Client: The target is ferrous iron transport protein A from unclassified Deltaproteobacteria.

Target sequence: MMKYTPLPTPTVTSNEPIELSSLSVGDAAVITSVIQDSTMRRLQALGFVPGTAIRVIRRAPLGDPTEYELRGTRISLRKNEARRIRIQLSA

Starting nanobody, numbered sequentially along the chain: EVQLVESGGGLVQPGGSLRLSCAASGSIDNIILMAWYRQAPGKGRELVAGILGGGRTLYADSVKGRFTISRDNAKNTLYLQMNSLRPEDTAVYYCAFADVNFDTSLVNHYWGQGTLVTVSS

Folding the sequences together gives this model.
């Protein structure tokens, strides 16, 4: 039986925010922030907001767009859109 | 319920090698990170090496070229091969996994108990 032991939160040495566009197929992460402007409000309404789990499902043959899964749906973003979304790795 | 059990620590001379293992019980889906951390006496816990869900690896600068992280998906086991060990590598080494529940977006963190590595003459 494993018991949960309260340990300090792990710290990643390079803790810079990472763009969603930098993830590869099979990666999962949680969104930490979205660059706020009027062009991104629609994406936020679709669930691209801090705290949302996201994973990379597939990339189109020409490398763009990329299909992501969040909140039970799959949504394709162009690289320029995904660059506006920040994620953080943690353990 | 997921349990992580580390093994492979011990006493080794400078320049020597050790291989750490971390066996995970249970099923882990939607992996964010599988990693080794270490904590030397009087210091904070620091990342040593990690593998992302898609397979990319990452390393602390202090261990690049000397340590290699790998996993065996069939055995659900994470490894750290440590070569060219130095006294500064002396620490308790911890296996850690993070995954995310896609229905709730909650991140789960799992930690092993740690295994001591001592590098001394």
């Amino acid at each position: 039986m494993m018991k949960y032991t309260p340990l300090p939160t792990p710290t990643v040495t390079s803790n810079e925010p990472i763009e969603l566009s930098s993830l590869s197929v099979g990666d999962a992460a949680v969104i930490t922030s979205v660059i706020q402007d009027s062009t991104m409000r629609r994406l936020q309404a679709l669930g691209f907001v801090p705290g949302t789990a996201i994973r990379v499902i597939r990339r189109a043959p020409l490398g763009d767009p990329t299909e992501y899964e969040l909140r039970g749906t799959r949504i394709s973003l162009r690289k320029n859109e995904a660059r506006r979304i920040r994620i953080q790795l943690s353990a | 319920e997921v349990q992580l059990v580390e093994s492979g620590g011990g006493l080794v001379q400078p320049g020597g090698s050790l291989r750490l293992s971390c066996a995970a019980s249970g099923s882990i889906d939607n992996i964010i990170l599988m990693a080794w951390y270490r904590q030397a006496p009087g210091k904070g816990r620091e990342l040593v090496a990690g593998i992302l869900g898609g397979g990319r690896t990452l390393y602390a600068d202090s261990v690049k070229g000397r340590f290699t992280i790998s996993r065996d998906n069939a055995k659900n086991t994470l490894y750290l091969q440590m070569n060219s060990l130095r006294p500064e590598d002396t620490a308790v080494y911890y296996c850690a996994f993070a995954d995310v529940n896609f229905d709730t977006s909650l991140v789960n963190h799992y930690w092993g108990q740690g295994t001591l590595v001592t590098v001394s003459s």

Consultant: All the structures and binding effects discussed here come from prediction, not measurement.

Client: The first round is I31Y in the binder's CDR1, where isoleucine only grazes target A28. What happens?

Consultant: Predicted affinity decreases, so the starting design remains the baseline. The variant has no reliable pose, and the faint original contact doesn't explain why.

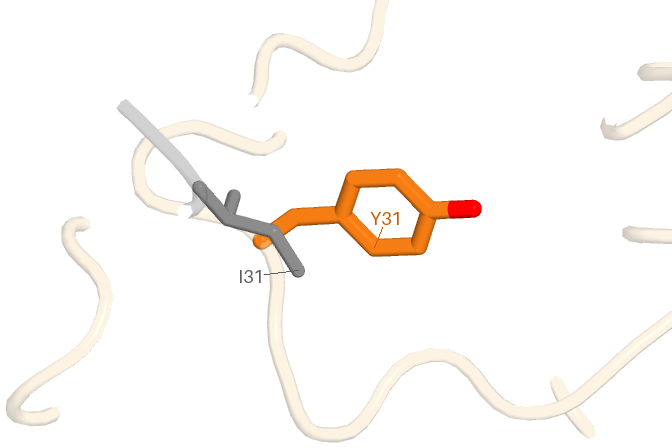
I31Y, with no target residue close enough to draw; close-ups show the old side chain in gray, the new one in orange and target residues in blue. In every panel, a dashed line is a polar contact in that particular model; the description keeps to bonds found in a majority of the models.

Client: What about N30Q with Y110S? Binder N30, in CDR1, hydrogen-bonds to target R55, while Y110, in CDR3, has no lasting contact.

Consultant: This is a better predicted binder and becomes the baseline. Q30 keeps the hydrogen bond and also packs against R55, S110 makes no consistent contact, and binder L58 picks up target V12. Glutamine's extra length may help it lie along the arginine, but neither mutation is tested alone.

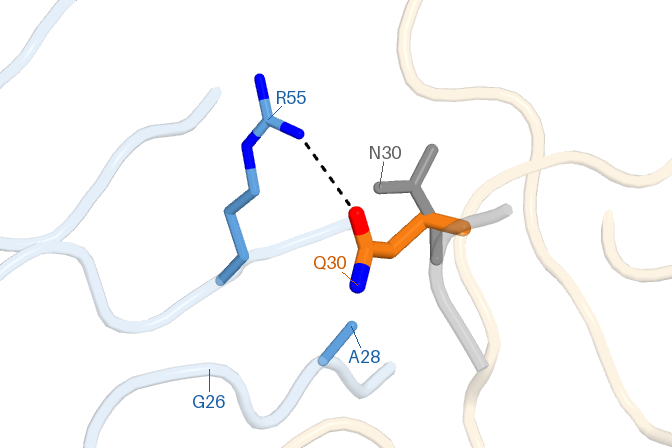
N30Q with target G26, A28 and R55.

Client: Next come L33M and G54N. Binder L33, in CDR1, rests on target A91. The backbone of G54, in CDR2, hydrogen-bonds to target G26 and D27.

Consultant: The modelled interaction gets much weaker, and the baseline stands. No dependable pose emerges. Such a close backbone approach may leave little room for asparagine, though methionine could share the blame.

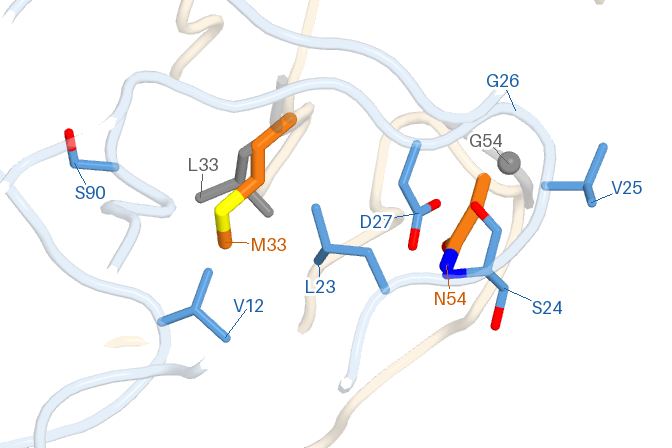
L33M and G54N laid onto the earlier pose, near target residues including G26, D27 and S90.

Client: And V107Q? This CDR3 valine just brushes target V30.

Consultant: It is predicted to diminish binding sharply and is dropped. The binder's placement becomes uncertain. A longer, polar side chain may suit that nonpolar spot badly, but so light a contact hardly explains the size of the loss.

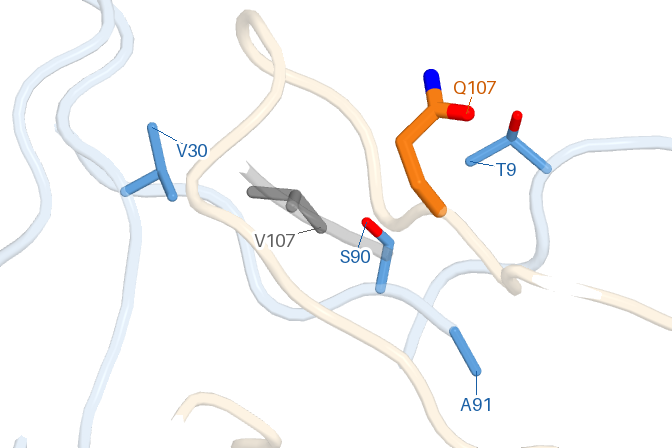
V107Q laid onto the earlier pose, with target T9, V30, S90 and A91.

Client: Binder F102, in CDR3, packs against target A28, A53, I54 and R55. How does F102P fare?

Consultant: The modelled interface deteriorates severely, so phenylalanine stays. There is no trustworthy pose to inspect. Proline probably cannot cover the strand surface that the aromatic ring spans, and it also constrains the loop's backbone.

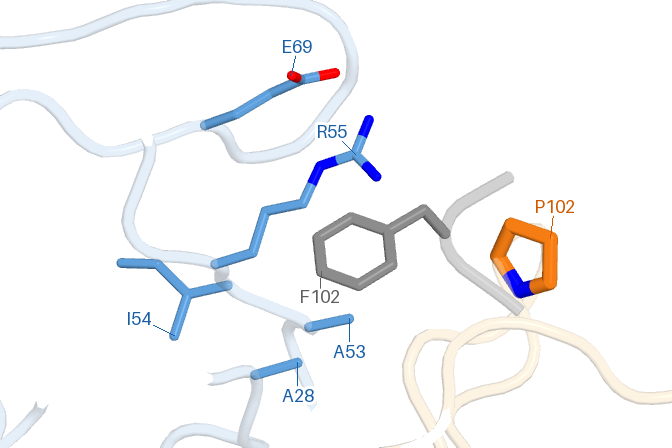
F102P laid onto the earlier pose, with target A28, A53, I54, R55 and E69.

Client: What does H109D do? This CDR3 histidine lies against target S90 and A91.

Consultant: It gives a poorer predicted binder, and the baseline is unchanged. D109 keeps the packing on A91 but loses S90. Aspartate is smaller, and its charge may be unwelcome near the end of the target chain as modelled.

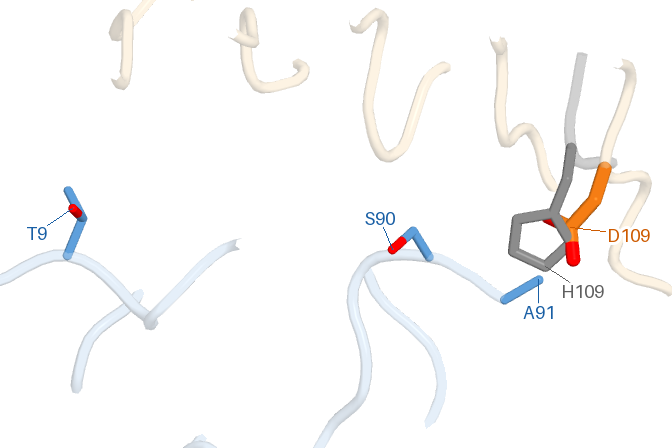
H109D with target T9, S90 and A91.

Client: And H109Y, replacing that same histidine on target S90 and A91?

Consultant: Predicted affinity decreases steeply, so H109 is retained. The variant cannot be placed with confidence. With both a smaller acid and a larger ring faring worse, I infer that histidine's size and polarity suit this spot.

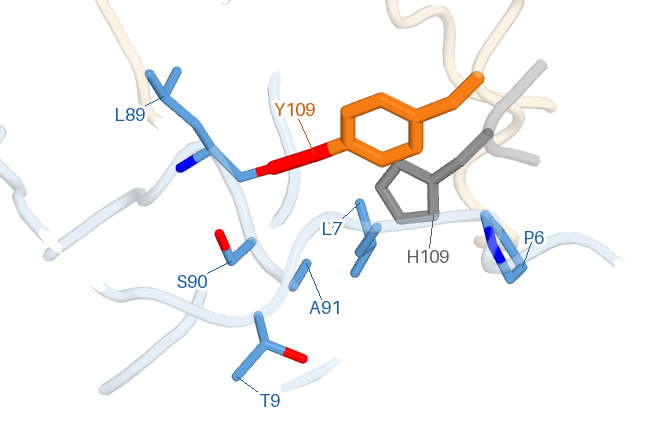
H109Y with target residues including L7, S90 and A91.

Client: The next round combines A98S, D99T and S105W in CDR3. Binder A98 touches target A91, D99 has no stable contact, and S105 hydrogen-bonds to the backbone of target A53.

Consultant: The modelled interface improves, and all three enter the baseline. The pose shifts: S98 hydrogen-bonds to the backbone of target L89, W105 trades the serine's bond for packing on target A53, E69, L70 and R71, and T99 still has no regular partner.

Elsewhere, binder L33 gains target L89, binder Y37 bonds to target S90, and binder L58 moves from target V12 to P17. Binder I32 loses target A29, and binder F102 loses target A53. With so much rearranged, no single mutation can take the credit.

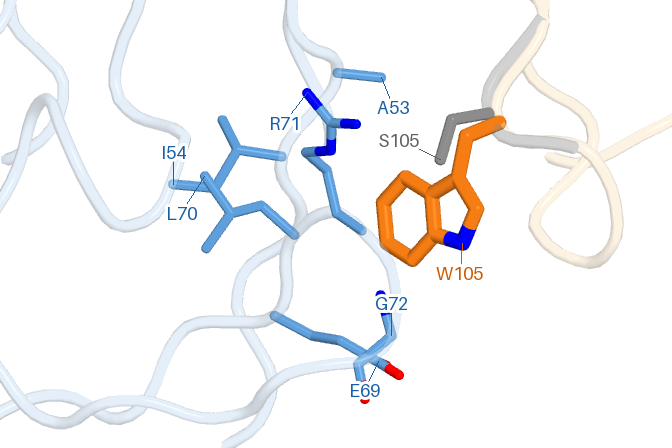
S105W, with the old binder laid onto the new pose, near target residues including A53, E69, L70 and R71.

Client: What about W105N, replacing the tryptophan that sits on target A53, E69, L70 and R71?

Consultant: This mutation is predicted to boost binding and is carried forward. N105 restores the hydrogen bond to the backbone of target A53. Binder I32 and F102 regain target A29 and A53, and binder Q30 packs on target A28, although binder S98 loses its backbone bond. A compact polar residue seems to let the neighbours settle better than tryptophan does.

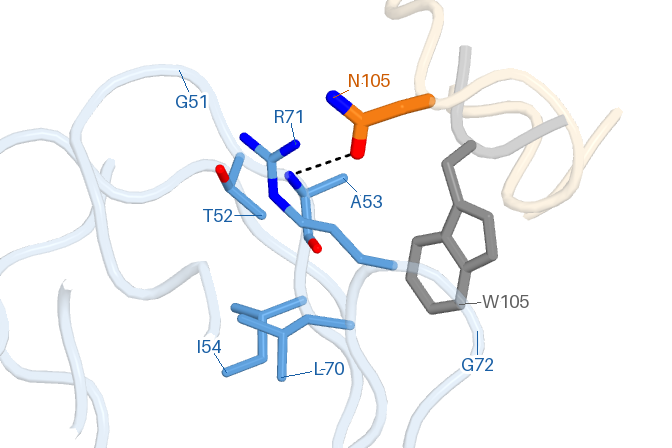
W105N with target residues including A53, L70 and R71.

Client: Now G54R, at the CDR2 glycine whose backbone bonds to target G26 and D27.

Consultant: It is a far poorer predicted binder, so glycine stays. No convincing pose is found. Arginine could in principle pair with D27, but the close backbone fit probably depends on glycine's small size or conformational freedom.

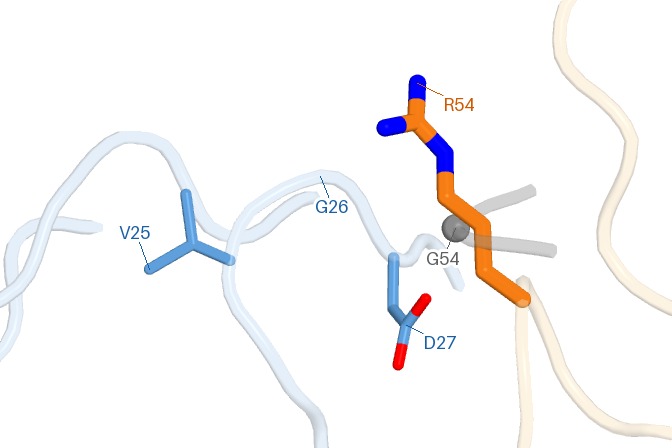
G54R with target V25, G26 and D27.

Client: How about L58Y in CDR2? The leucine makes only glancing contact with target N15, P17 and L89.

Consultant: The modelled interaction gets weaker, and the baseline holds. The pose moves, and Y58 merely skims L89. Binder Q30 gains a hydrogen bond to target R55, but binder L33 loses target L89 and binder V107 loses target V30. The larger ring may nudge the binder off useful packing.

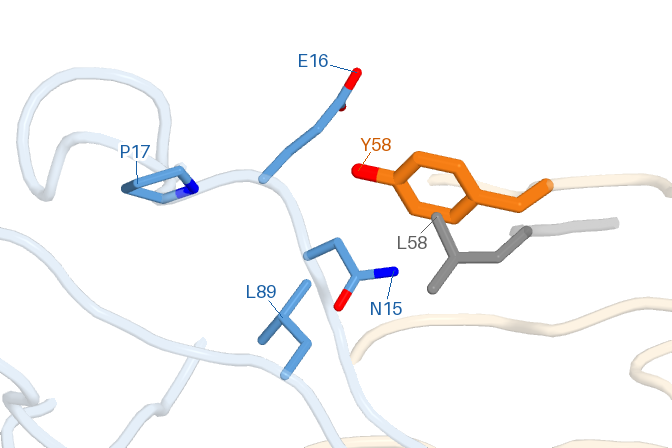
L58Y with target N15, E16, P17 and L89.

Client: And F102D, at the ring that covers target A28, A53, I54 and R55?

Consultant: Predicted affinity decreases greatly, and the mutation is discarded. The binding arrangement is left unresolved. Even with R55 nearby, a short acid is probably a poor substitute for a broad nonpolar surface.

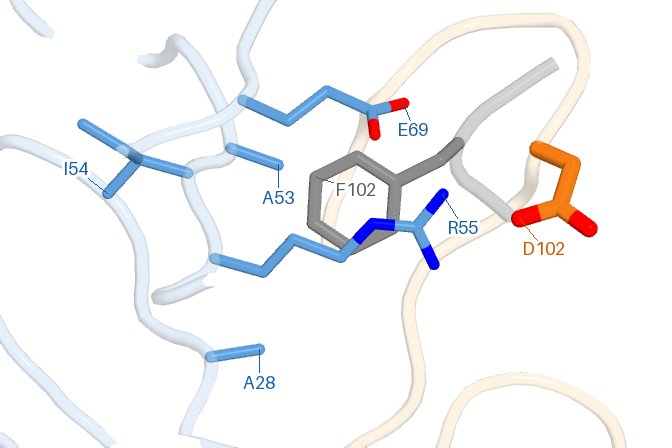
F102D laid onto the earlier pose, with target A28, A53, I54, R55 and E69.

Client: What does S98R bring? In the baseline, this CDR3 serine only lightly touches target L89, S90 and A91.

Consultant: The modelled interaction gets stronger, making this the new baseline. R98 packs on target V30, S90 and A91 and hydrogen-bonds to the backbone of Q88, L89 and S90. Binder L33 also gains target S90. Arginine likely fits because its long stem provides packing while its tip donates hydrogen bonds to exposed backbone carbonyls.

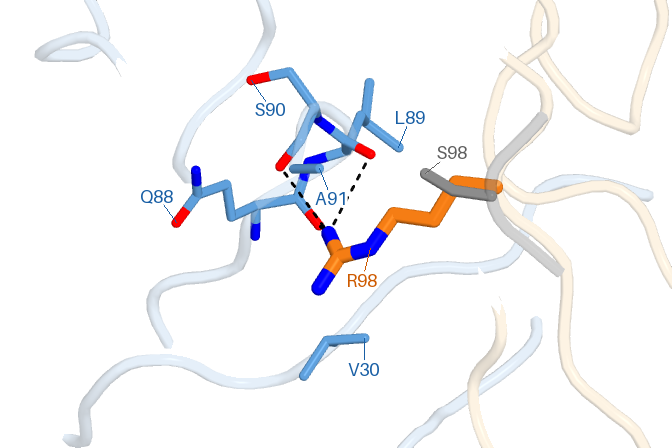
S98R with target V30, Q88, L89, S90 and A91.

Client: Next are L33D and F102Q together. Binder L33 now packs on target L89 and S90, and F102 still covers target A28, A53, I54 and R55.

Consultant: The pair is predicted to diminish binding heavily, and neither is kept. The variant has no credible pose. Both mutations put polar groups where nonpolar side chains were packing, so either could be responsible.

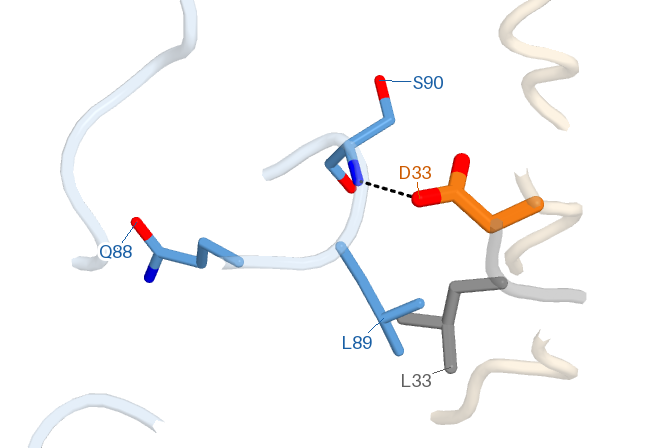
L33D with target Q88, L89 and S90.

Client: What about L52Y, G53R and Y59H in CDR2? Binder L52 packs on target D27 and L89, G53 grazes target G26 and D27, and the backbone of Y59 bonds to target N15.

Consultant: The modelled interface deteriorates badly, leaving the baseline as it is. The pose is too uncertain to read. Added bulk at positions 52 and 53 may crowd the approach to target G26 and D27, but the three effects cannot be separated.

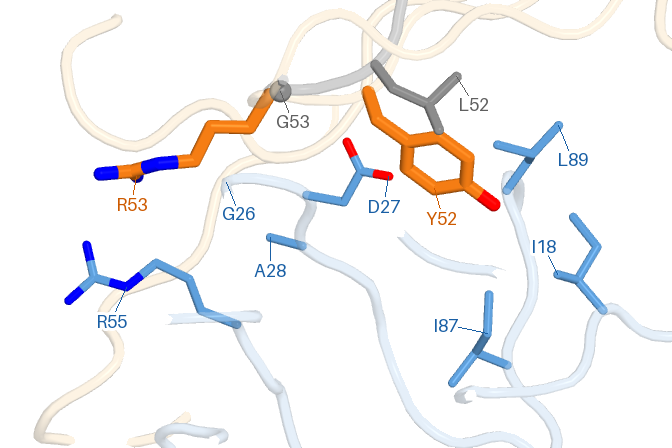
L52Y and G53R with target residues including G26, D27 and L89.

Client: How does F102E fare, again replacing the ring on target A28, A53, I54 and R55?

Consultant: Predicted affinity decreases, so F102 remains. E102 forms a salt bridge with R55 but gives up the ring's packing. Binder Q30 also switches from the backbone of target G26 to R55. Glutamate's longer reach may explain why it costs less than aspartate does, yet the charge pair apparently cannot replace the lost surface.

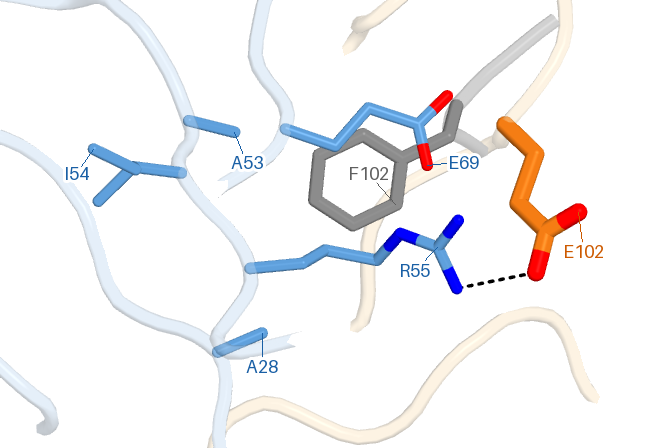
F102E with target A28, A53, I54, R55 and E69.

Client: And R98D? The binder's arginine packs on target V30, S90 and A91 and bonds to the backbone from Q88 to S90.

Consultant: The result is a much poorer predicted binder and is set aside. D98 makes only a hydrogen bond to S90. Binder N105 gains backbone bonds to target G51 and A53, but binder L33, Y59 and V107 lose target S90, N15 and V30, respectively. Aspartate is short and cannot donate to carbonyls, which probably accounts for much of the loss.

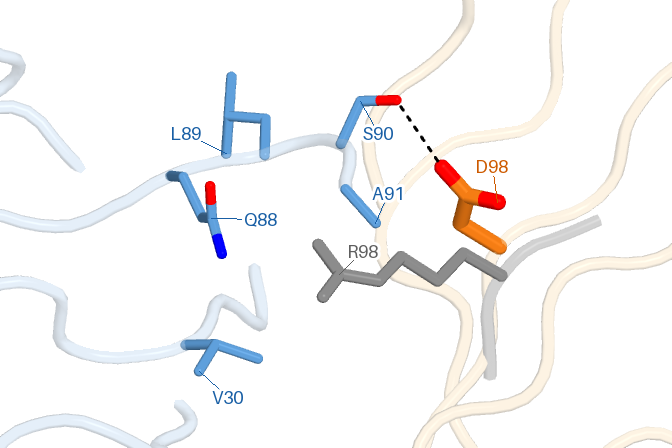
R98D with target V30, Q88, L89, S90 and A91.

Client: What about R98A, at the same arginine against target V30 and Q88 through A91?

Consultant: The modelled interaction gets far weaker, so R98 stays. The pose shifts, and A98 touches only A91. Binder L47 gains target V12 and binder N105 bonds to the backbone of target G51 and A53, while binder L33 loses target L89 and S90 and binder Y59 loses target N15. Alanine adds no charge, so arginine's own reach and bonding seem to be what matters.

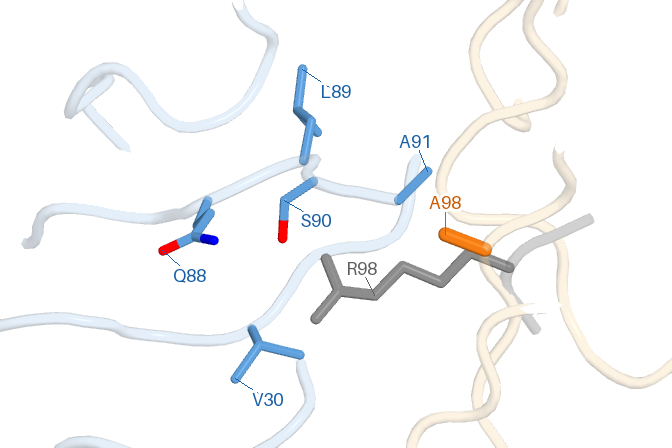
R98A with target V30, Q88, L89, S90 and A91.

Client: Now I31L, L33S and G54L. Binder I31 brushes target A28, L33 packs on target L89 and S90, and the G54 backbone bonds to target G26 and D27.

Consultant: Predicted affinity decreases substantially, and none is adopted. In a shifted pose, L31 still brushes A28, S33 keeps only L89, and L54 loses the backbone bonds, just skimming D27. Binder L58 gains target L89, but binder I32, L52 and Y59 lose target L89, D27 and N15, respectively. Losing the glycine is a plausible cause, given G54R, though it isn't isolated here.

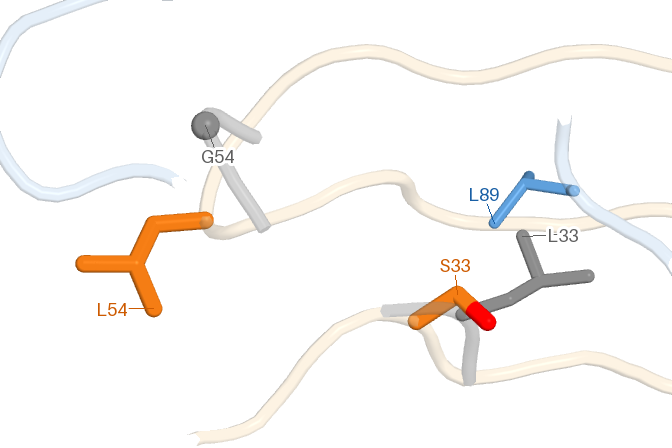
G54L and L33S, with the old binder laid onto the new pose, beside target L89.

Client: Which design comes out best overall?

Consultant: The baseline established by S98R. It carries N30Q, A98R, D99T, S105N and Y110S relative to the start, and is a far better predicted binder with a confidently modelled interface.

Its sequence is: EVQLVESGGGLVQPGGSLRLSCAASGSIDQIILMAWYRQAPGKGRELVAGILGGGRTLYADSVKGRFTISRDNAKNTLYLQMNSLRPEDTAVYYCAFRTVNFDTNLVNHSWGQGTLVTVSS

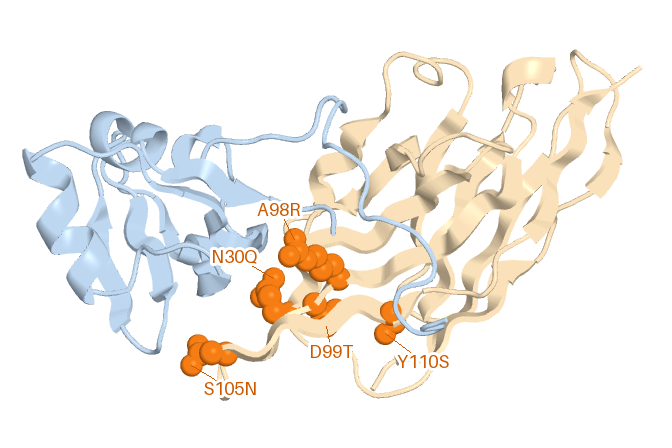
The final complex, with the target in pale blue, the binder in pale orange and side chains that differ from the start as orange spheres.

Client: So what does this target want from a binder?

Consultant: The predictions favor arginine at binder position 98, bonding to the target backbone from Q88 to S90, and phenylalanine at 102, covering target A28, A53, I54 and R55. They favor glycine at 54, whose backbone meets target G26 and D27, while binder R56 forms a salt bridge with D27.

Around these, the best design keeps nonpolar I32, L33 and L52 against target L89, V100 against target A53, and V107 against target V30. Asparagine is preferred to tryptophan at binder position 105, and histidine to aspartate or tyrosine at 109. Glutamine at 30 bonds to the backbone of target G26, though its own contribution is never isolated.

The predictions argue against short side chains at binder position 98, acids or proline at 102, added bulk at 54, and trading broad packing for a salt bridge. Even light contacts call for care, since tyrosine at 31 or 58 and glutamine at 107 all lower predicted affinity.